Engineer: The target is a DNA-binding protein from Alphaproteobacteria, or possibly one domain of it: MMKLRTAAQYCDLAPANFMREVAAGRLSLPVQLGGDDHWDREALDLDLSRLSGAVDDWRKDQPGLAAA

The starting binder is a nanobody, numbered sequentially along its chain: QVQLQESGGGLVQAGGSLRLSCTASGRTSSLYSAGWFRQAPGKDREFVAAILLSDGVSDNAGSVKGRFTISRDNAKNTVYLQMNSLKPEDTAVYYCAAAPPGGRAGMEGYAYWGQGTQVTVSS

Co-folded model of the target and the binder:
Amino acid sequence: MMKLRTAAQYCDLAPANFMREVAAGRLSLPVQLGGDDHWDREALDLDLSRLSGAVDDWRKDQPGLAAA
Amino acid sequence: QVQLQESGGGLVQAGGSLRLSCTASGRTSSLYSAGWFRQAPGKDREFVAAILLSDGVSDNAGSVKGRFTISRDNAKNTVYLQMNSLKPEDTAVYYCAAAPPGGRAGMEGYAYWGQGTQVTVSS
């Protein structure tokens, strides 16, 4: 679990740019922990993997792909 | 637990403007973000714009950038989509959606959806 500054650094983004990607839905939303927004590292890893290797996912209708 | 109601759709001439509203009711304090999607006949539902409710950070799809503006009024639990310079290709059913904290990236992260409102842009 990472606060904003750490989560943004993990993605190599300035905090303002990181929050814009969150708003766009390209990165997952945080949860509240101890009164602050925290991002799950594994969630961000999946988000980044989708963006870097998942051109087909945006337009995809792959048969047999599980709903998930 | 959260209900979303769209309004403001209708028929408009190309070049015209419309303002869509999405009002949330129920347990609205559990919402982190809200946004607009649209679906034209025979096409997949596509992202239009979204906003983070706490700080107002927003993003628009490239196809509507400069023409559409998303905003929010937290006191009224309402999110707006101002649509200017409308084109026939903007014709679609527009859906309001909202996401709780922890929502995943992409459309799957939106837990609550409105019924949709039709926008038709005539040439």

Where does it sit?

Analyst: On a target helix and the loop after it. The structures and binding effects here all come from computation rather than measurement. In CDR2, Leu52, Val57 and Asp59 cover the helix from target Met19 to Ala24. CDR3 makes backbone hydrogen bonds along the loop, and Tyr32 in CDR1 lies against target Leu29, Pro30 and Asp37, hydrogen-bonding to the aspartate.

Engineer: What does S33A/G102E do?

Analyst: Predicted binding is much weaker. Binder Ser33 only grazes target Leu29, while Gly102 pairs its backbone with target Pro30. The altered nanobody has no reliable placement, so contacts cannot tell us which substitution is responsible.

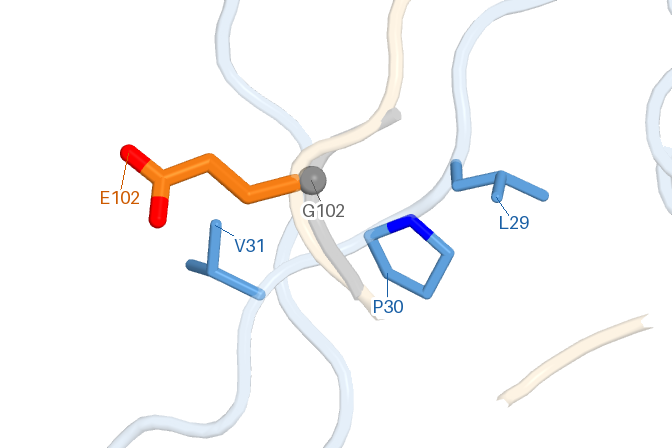
G102E beside target Leu29, Pro30 and Val31, with the old side chain gray, the new one orange and target residues blue. These views use one predicted model apiece and draw its polar contacts as dashes; the discussion ignores those that don't recur across predictions.

Engineer: And Y32M/V57N?

Analyst: It gives weaker predicted binding than the start. Methionine still meets target Leu29 and Pro30 but loses Asp37. Asparagine gives up valine's packing against target Met19 and Arg20. Either loss could matter, even though binder Ser33 settles against target Leu29.

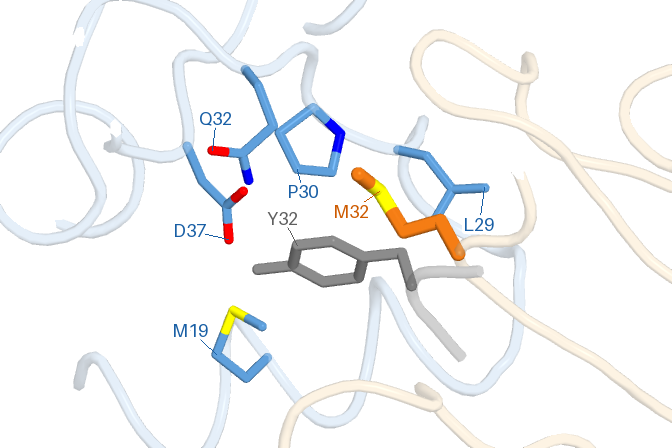
Y32M with target Leu29, Pro30 and Asp37.

Engineer: What about D55Y in CDR2?

Analyst: Predicted binding is stronger, making this the current lead. The aspartate hardly reaches target Met19, whereas tyrosine rests against it and hydrogen-bonds to target Asp37. A ring tipped with a hydroxyl probably suits this mixed patch, and removing a negative charge near an acid may also help.

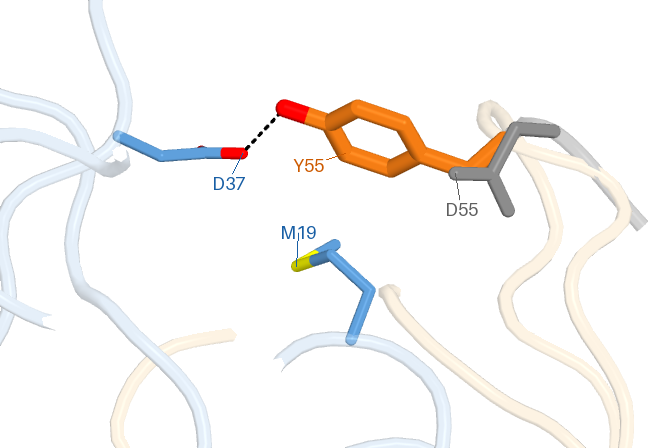
D55Y with target Met19 and Asp37.

Engineer: Suppose we add L52W.

Analyst: The design is predicted to bind much more weakly. Leucine fits against target Val22 and Ala23, but with tryptophan no dependable complex emerges. The double ring is probably too bulky for that spot on the helix.

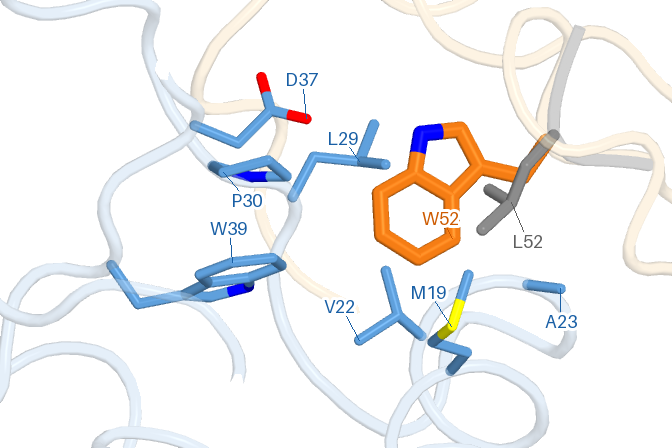
L52W with target Met19, Val22, Ala23 and their neighbours.

Engineer: How does Y32F/S58E/G106F fare?

Analyst: Predicted binding is weaker. Phenylalanine at binder position 32 loses its contact with target Asp37, and position 58 in CDR2 stays peripheral. In CDR3, Phe106 keeps the backbone bond to target Gly25 and adds packing against target Arg26, Arg50 and Leu51, so extra contact alone guarantees nothing.

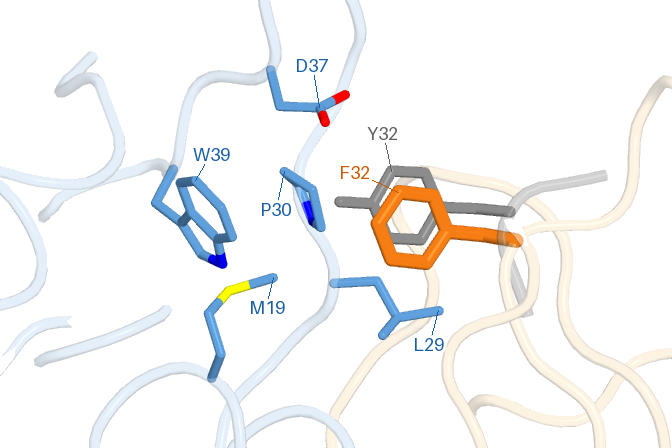
Y32F with target Leu29, Pro30 and Asp37.

Engineer: And Y32F/Y55R?

Analyst: It comes out weaker in predicted binding. Binder Phe32 keeps the ring's packing but cannot hydrogen-bond to target Asp37. Binder Arg55 still lies against target Met19 and replaces tyrosine's hydrogen bond to Asp37 with a salt bridge. These plausible contacts do not clearly explain the decline.

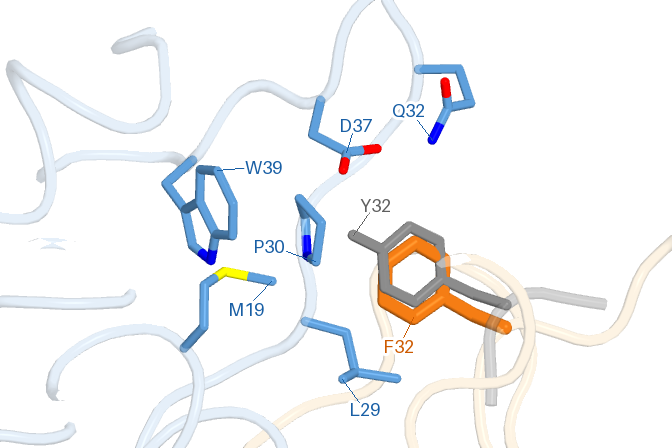
Y32F with target Leu29, Pro30, Gln32 and Asp37.

Engineer: What happens with S33Y/L52M/M107V?

Analyst: Modelled binding becomes far weaker, and the nanobody cannot be placed with confidence. In the current lead, Ser33 brushes target Leu29, Leu52 sits on the helix, and Met107 in CDR3 makes no lasting contact. Crowding at the first two positions is possible, but no substitution is isolated.

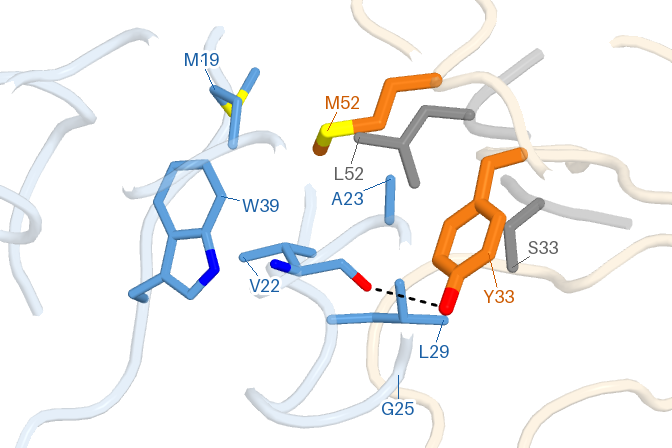
L52M and S33Y with target Val22, Ala23 and Leu29.

Engineer: How about Y32F/S54R/D59S?

Analyst: Predicted binding is stronger, and all three join D55Y in the current lead. In CDR2, Arg54 forms a salt bridge to target Asp37 where serine has no stable contact, and Ser59 meets target Ala23 as well as Ala24. Binder Phe32 loses its hydrogen bond but keeps its packing. Binder Leu52 and Tyr55 also gain packing against target Met19 and Asp37, respectively. The salt bridge may compensate for the missing hydroxyl, though the credit belongs to the set.

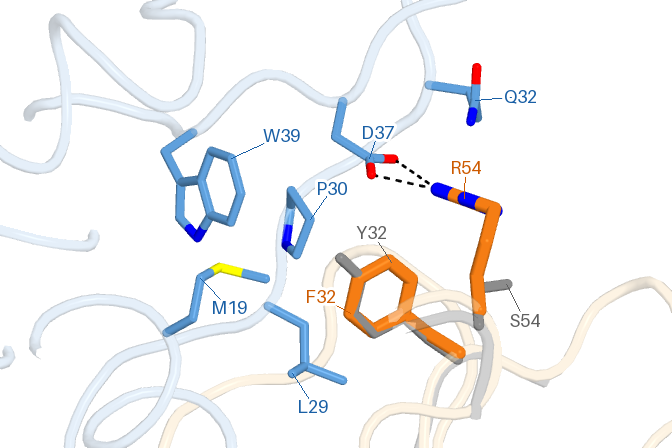
Y32F and S54R with target Leu29, Pro30 and Asp37.

Engineer: What does S59H/P101L/G102I give?

Analyst: Much weaker predicted binding. Binder His59 additionally reaches target Ala68. In CDR3, Leu101 turns proline's glancing contact into packing against target Pro30 and Gln32, and Ile102 keeps its backbone bond. But the nanobody shifts, bringing its framework against target Pro63 and Leu65 while losing contacts at target Ala24, Arg26 and Asp37. The larger side chains may disturb the overall fit.

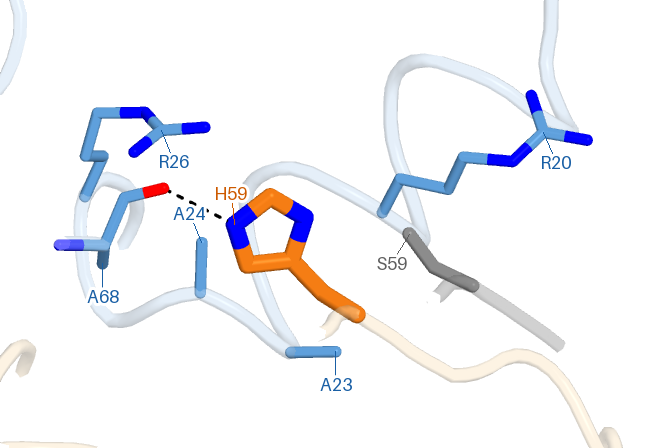
S59H with target Ala23, Ala24 and Ala68.

Engineer: And Y55S/G103V/E108D?

Analyst: Binding is predicted to be far weaker, with no trustworthy structure to inspect. Serine removes the ring that meets target Met19 and Asp37, and valine might crowd the backbone pairing of binder Gly103 with target Leu29. Binder Glu108 has no persistent contact to lose.

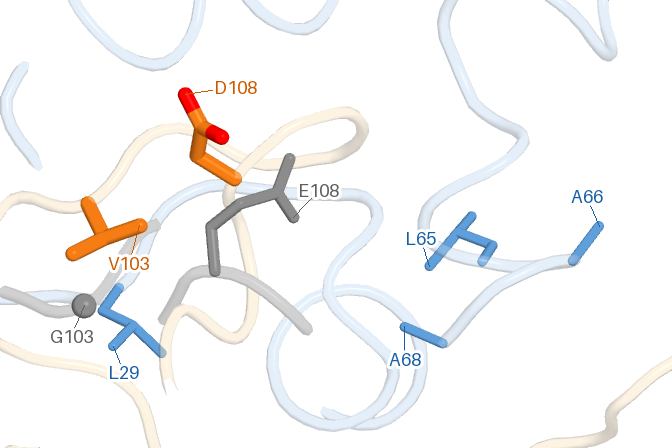
G103V and E108D with target Leu29, Leu65, Ala66 and Ala68.

Engineer: What about S58T/S59T?

Analyst: Predicted binding is much weaker. Binder Thr58 remains marginal, and Thr59 meets the same two target alanines as serine. Elsewhere, binder Arg54 gains a hydrogen bond to target Gln32, but binder Phe32 leaves target Asp37 and framework Phe47 leaves target Ala24. Branching may nudge the interface, although these small changes hardly explain so large an effect.

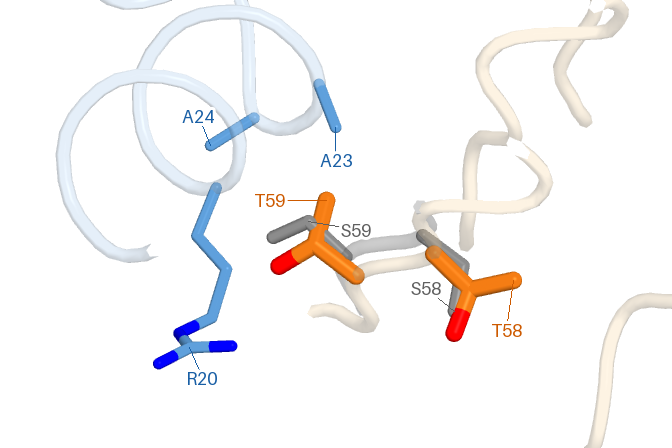
S58T and S59T with target Arg20, Ala23 and Ala24.

Engineer: How does L31I/G103A do?

Analyst: It binds more strongly in the predictions and becomes the current lead. Position 31 in CDR1 has no consistent contact either way. Binder Ala103 keeps the backbone bond to target Leu29 and now packs against that leucine, as does binder Ser33. A methyl group filling a small nonpolar gap is a reasonable inference, but L31I could contribute indirectly.

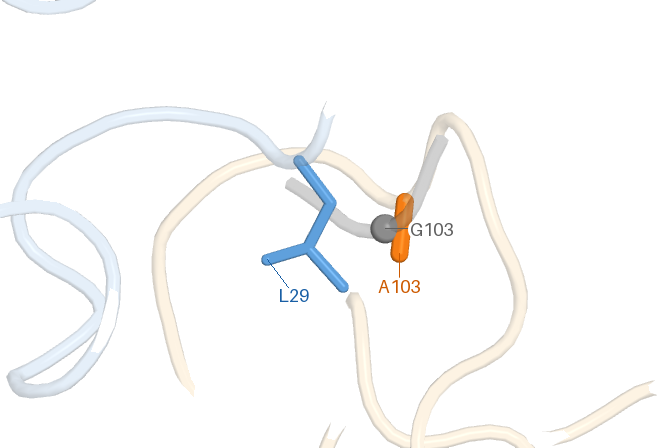
G103A with target Leu29.

Engineer: What follows from F32I/A50V?

Analyst: Computed binding is much weaker. Binder Ile32 holds target Leu29 and Pro30 but loses Asp37. Position 50 in CDR2 goes from brushing target Ala23 to packing against target Leu65. Although binder Arg54 gains a salt bridge to target Asp36, binder Phe47 and Ala103 lose packing, and Ala105 loses its backbone bond to target Arg50, suggesting a broad disturbance.

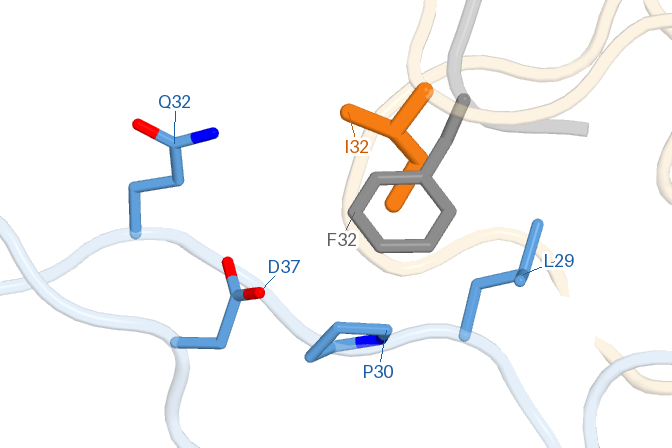
F32I with target Leu29, Pro30 and Asp37.

Engineer: And G102N alone?

Analyst: Predicted binding is weaker. The backbone bond to target Pro30 survives and asparagine adds packing against target Val31, so the contacts offer no explanation. Glycine may allow a CDR3 shape that other residues adopt less easily.

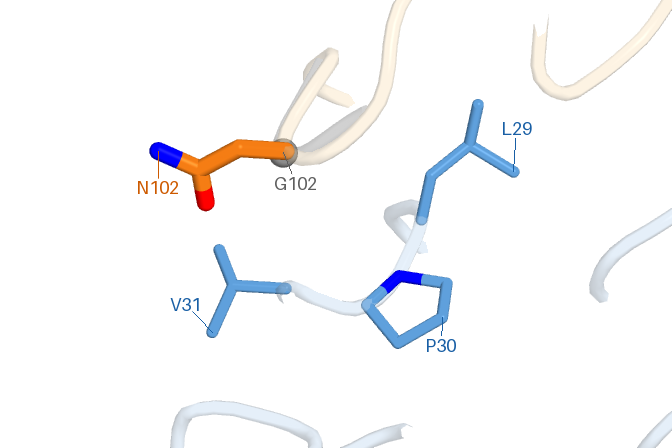
G102N with target Leu29, Pro30 and Val31.

Engineer: What does F32W/V57P do?

Analyst: The pair makes predicted binding far weaker. Binder Trp32 loses target Pro30, and binder Pro57 keeps target Met19 but loses Arg20. The bond from binder Ala105 to target Arg50 also disappears. An oversized ring or a constrained CDR2 backbone could be responsible.

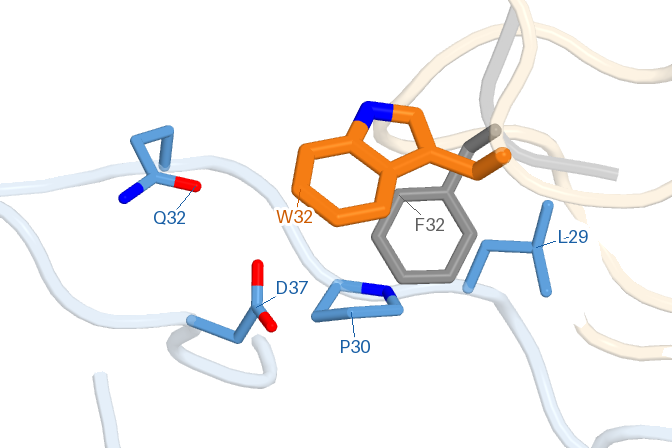
F32W with target Leu29, Pro30 and Asp37.

Engineer: How about F32V/A50Y/A105S?

Analyst: Expected binding is much weaker. Binder Tyr50 spreads across target Ala23 through Gly25, and binder Ser105 hydrogen-bonds to target Asp47 and Arg50, replacing alanine's backbone bond to that arginine. However, binder Val32 falls short of target Asp37, and binder Phe47 loses target Ala24. The new polar bonds may not repay the cost of displacing water.

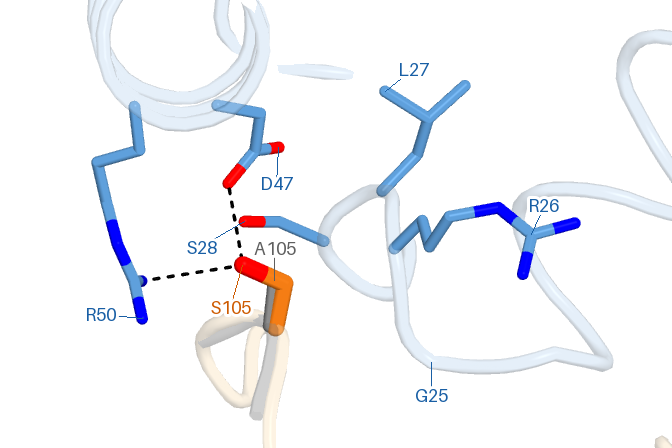
A105S with target Arg26, Ser28, Asp47 and Arg50.

Engineer: And F32M/S33Y/M107Q?

Analyst: This design has far weaker predicted binding. Binder Tyr33 adds hydrogen bonds to the backbone of target Ala23 and Gly25, while binder position 107 stays out of contact. Binder Met32 loses target Asp37 and binder Phe47 loses target Ala24, which may outweigh those additions.

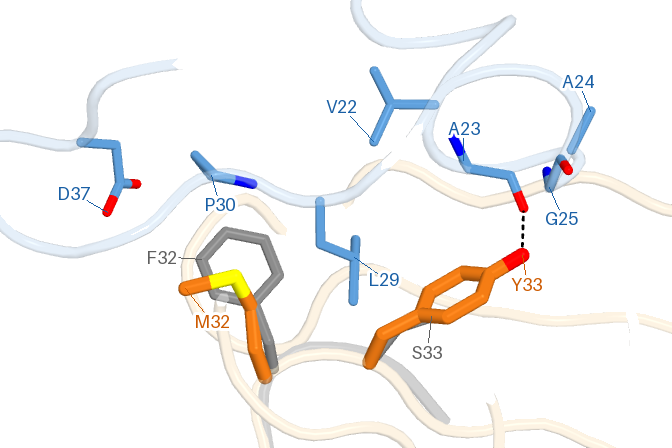
F32M and S33Y with target Ala23, Gly25, Leu29 and Asp37.

Engineer: What happens with R54F/Y55F/R104H?

Analyst: Predicted binding is much weaker. Target Asp37 loses both its salt bridge and its hydrogen bond, although binder Phe55 preserves the ring's packing. In CDR3, His104 gives up arginine's contact with target Ala43, and binder Ala105 loses its bond to target Arg50. Covering an acid without supplying polar partners is probably costly, but the effects cannot be separated.

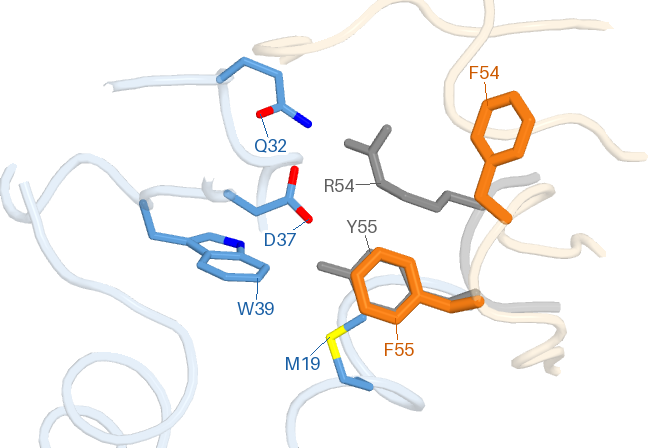
R54F and Y55F with target Met19 and Asp37.

Engineer: Which design is best overall?

Analyst: The one carrying L31I/Y32F/S54R/D55Y/D59S/G103A. Its predicted binding is much stronger than the start's, and its interface is modelled with confidence: QVQLQESGGGLVQAGGSLRLSCTASGRTSSIFSAGWFRQAPGKDREFVAAILLRYGVSSNAGSVKGRFTISRDNAKNTVYLQMNSLKPEDTAVYYCAAAPPGARAGMEGYAYWGQGTQVTVSS

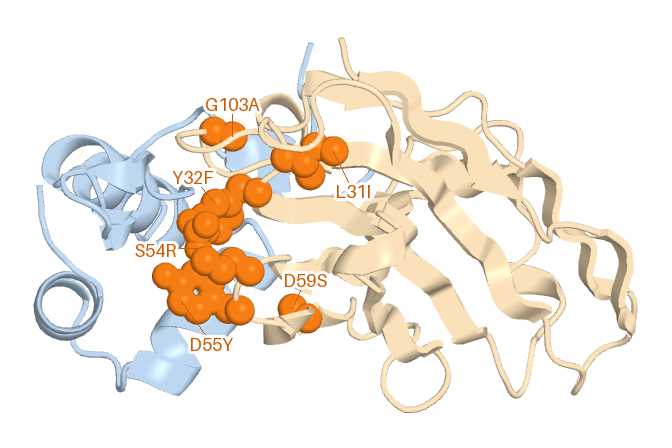
The final complex, with the target pale blue, the binder pale orange and side chains that differ from the start as orange spheres.

Engineer: So what does this target want from a binder?

Analyst: The predictions favor polar partners for target Asp37, surrounded by nonpolar packing. Binder Tyr55 supplies both and is the one gain shown by a single substitution. Binder Arg54 adds a positive charge, and Phe32 spans target Leu29, Pro30 and Asp37. Against the target helix, they favor medium-sized hydrophobic side chains at binder Leu52 and Val57, with a small Ser59. CDR3 holds the target loop largely through its backbone and does best with small residues: Gly102, Ala103, Ala105 and Gly106.

The clearest things to avoid in the binder are tryptophan at 52 and replacing Gly102. Combined substitutions also argue, less directly, against aliphatic side chains or tryptophan at 32, extra bulk at 33, 50 or 59, and removing the polar partners of target Asp37.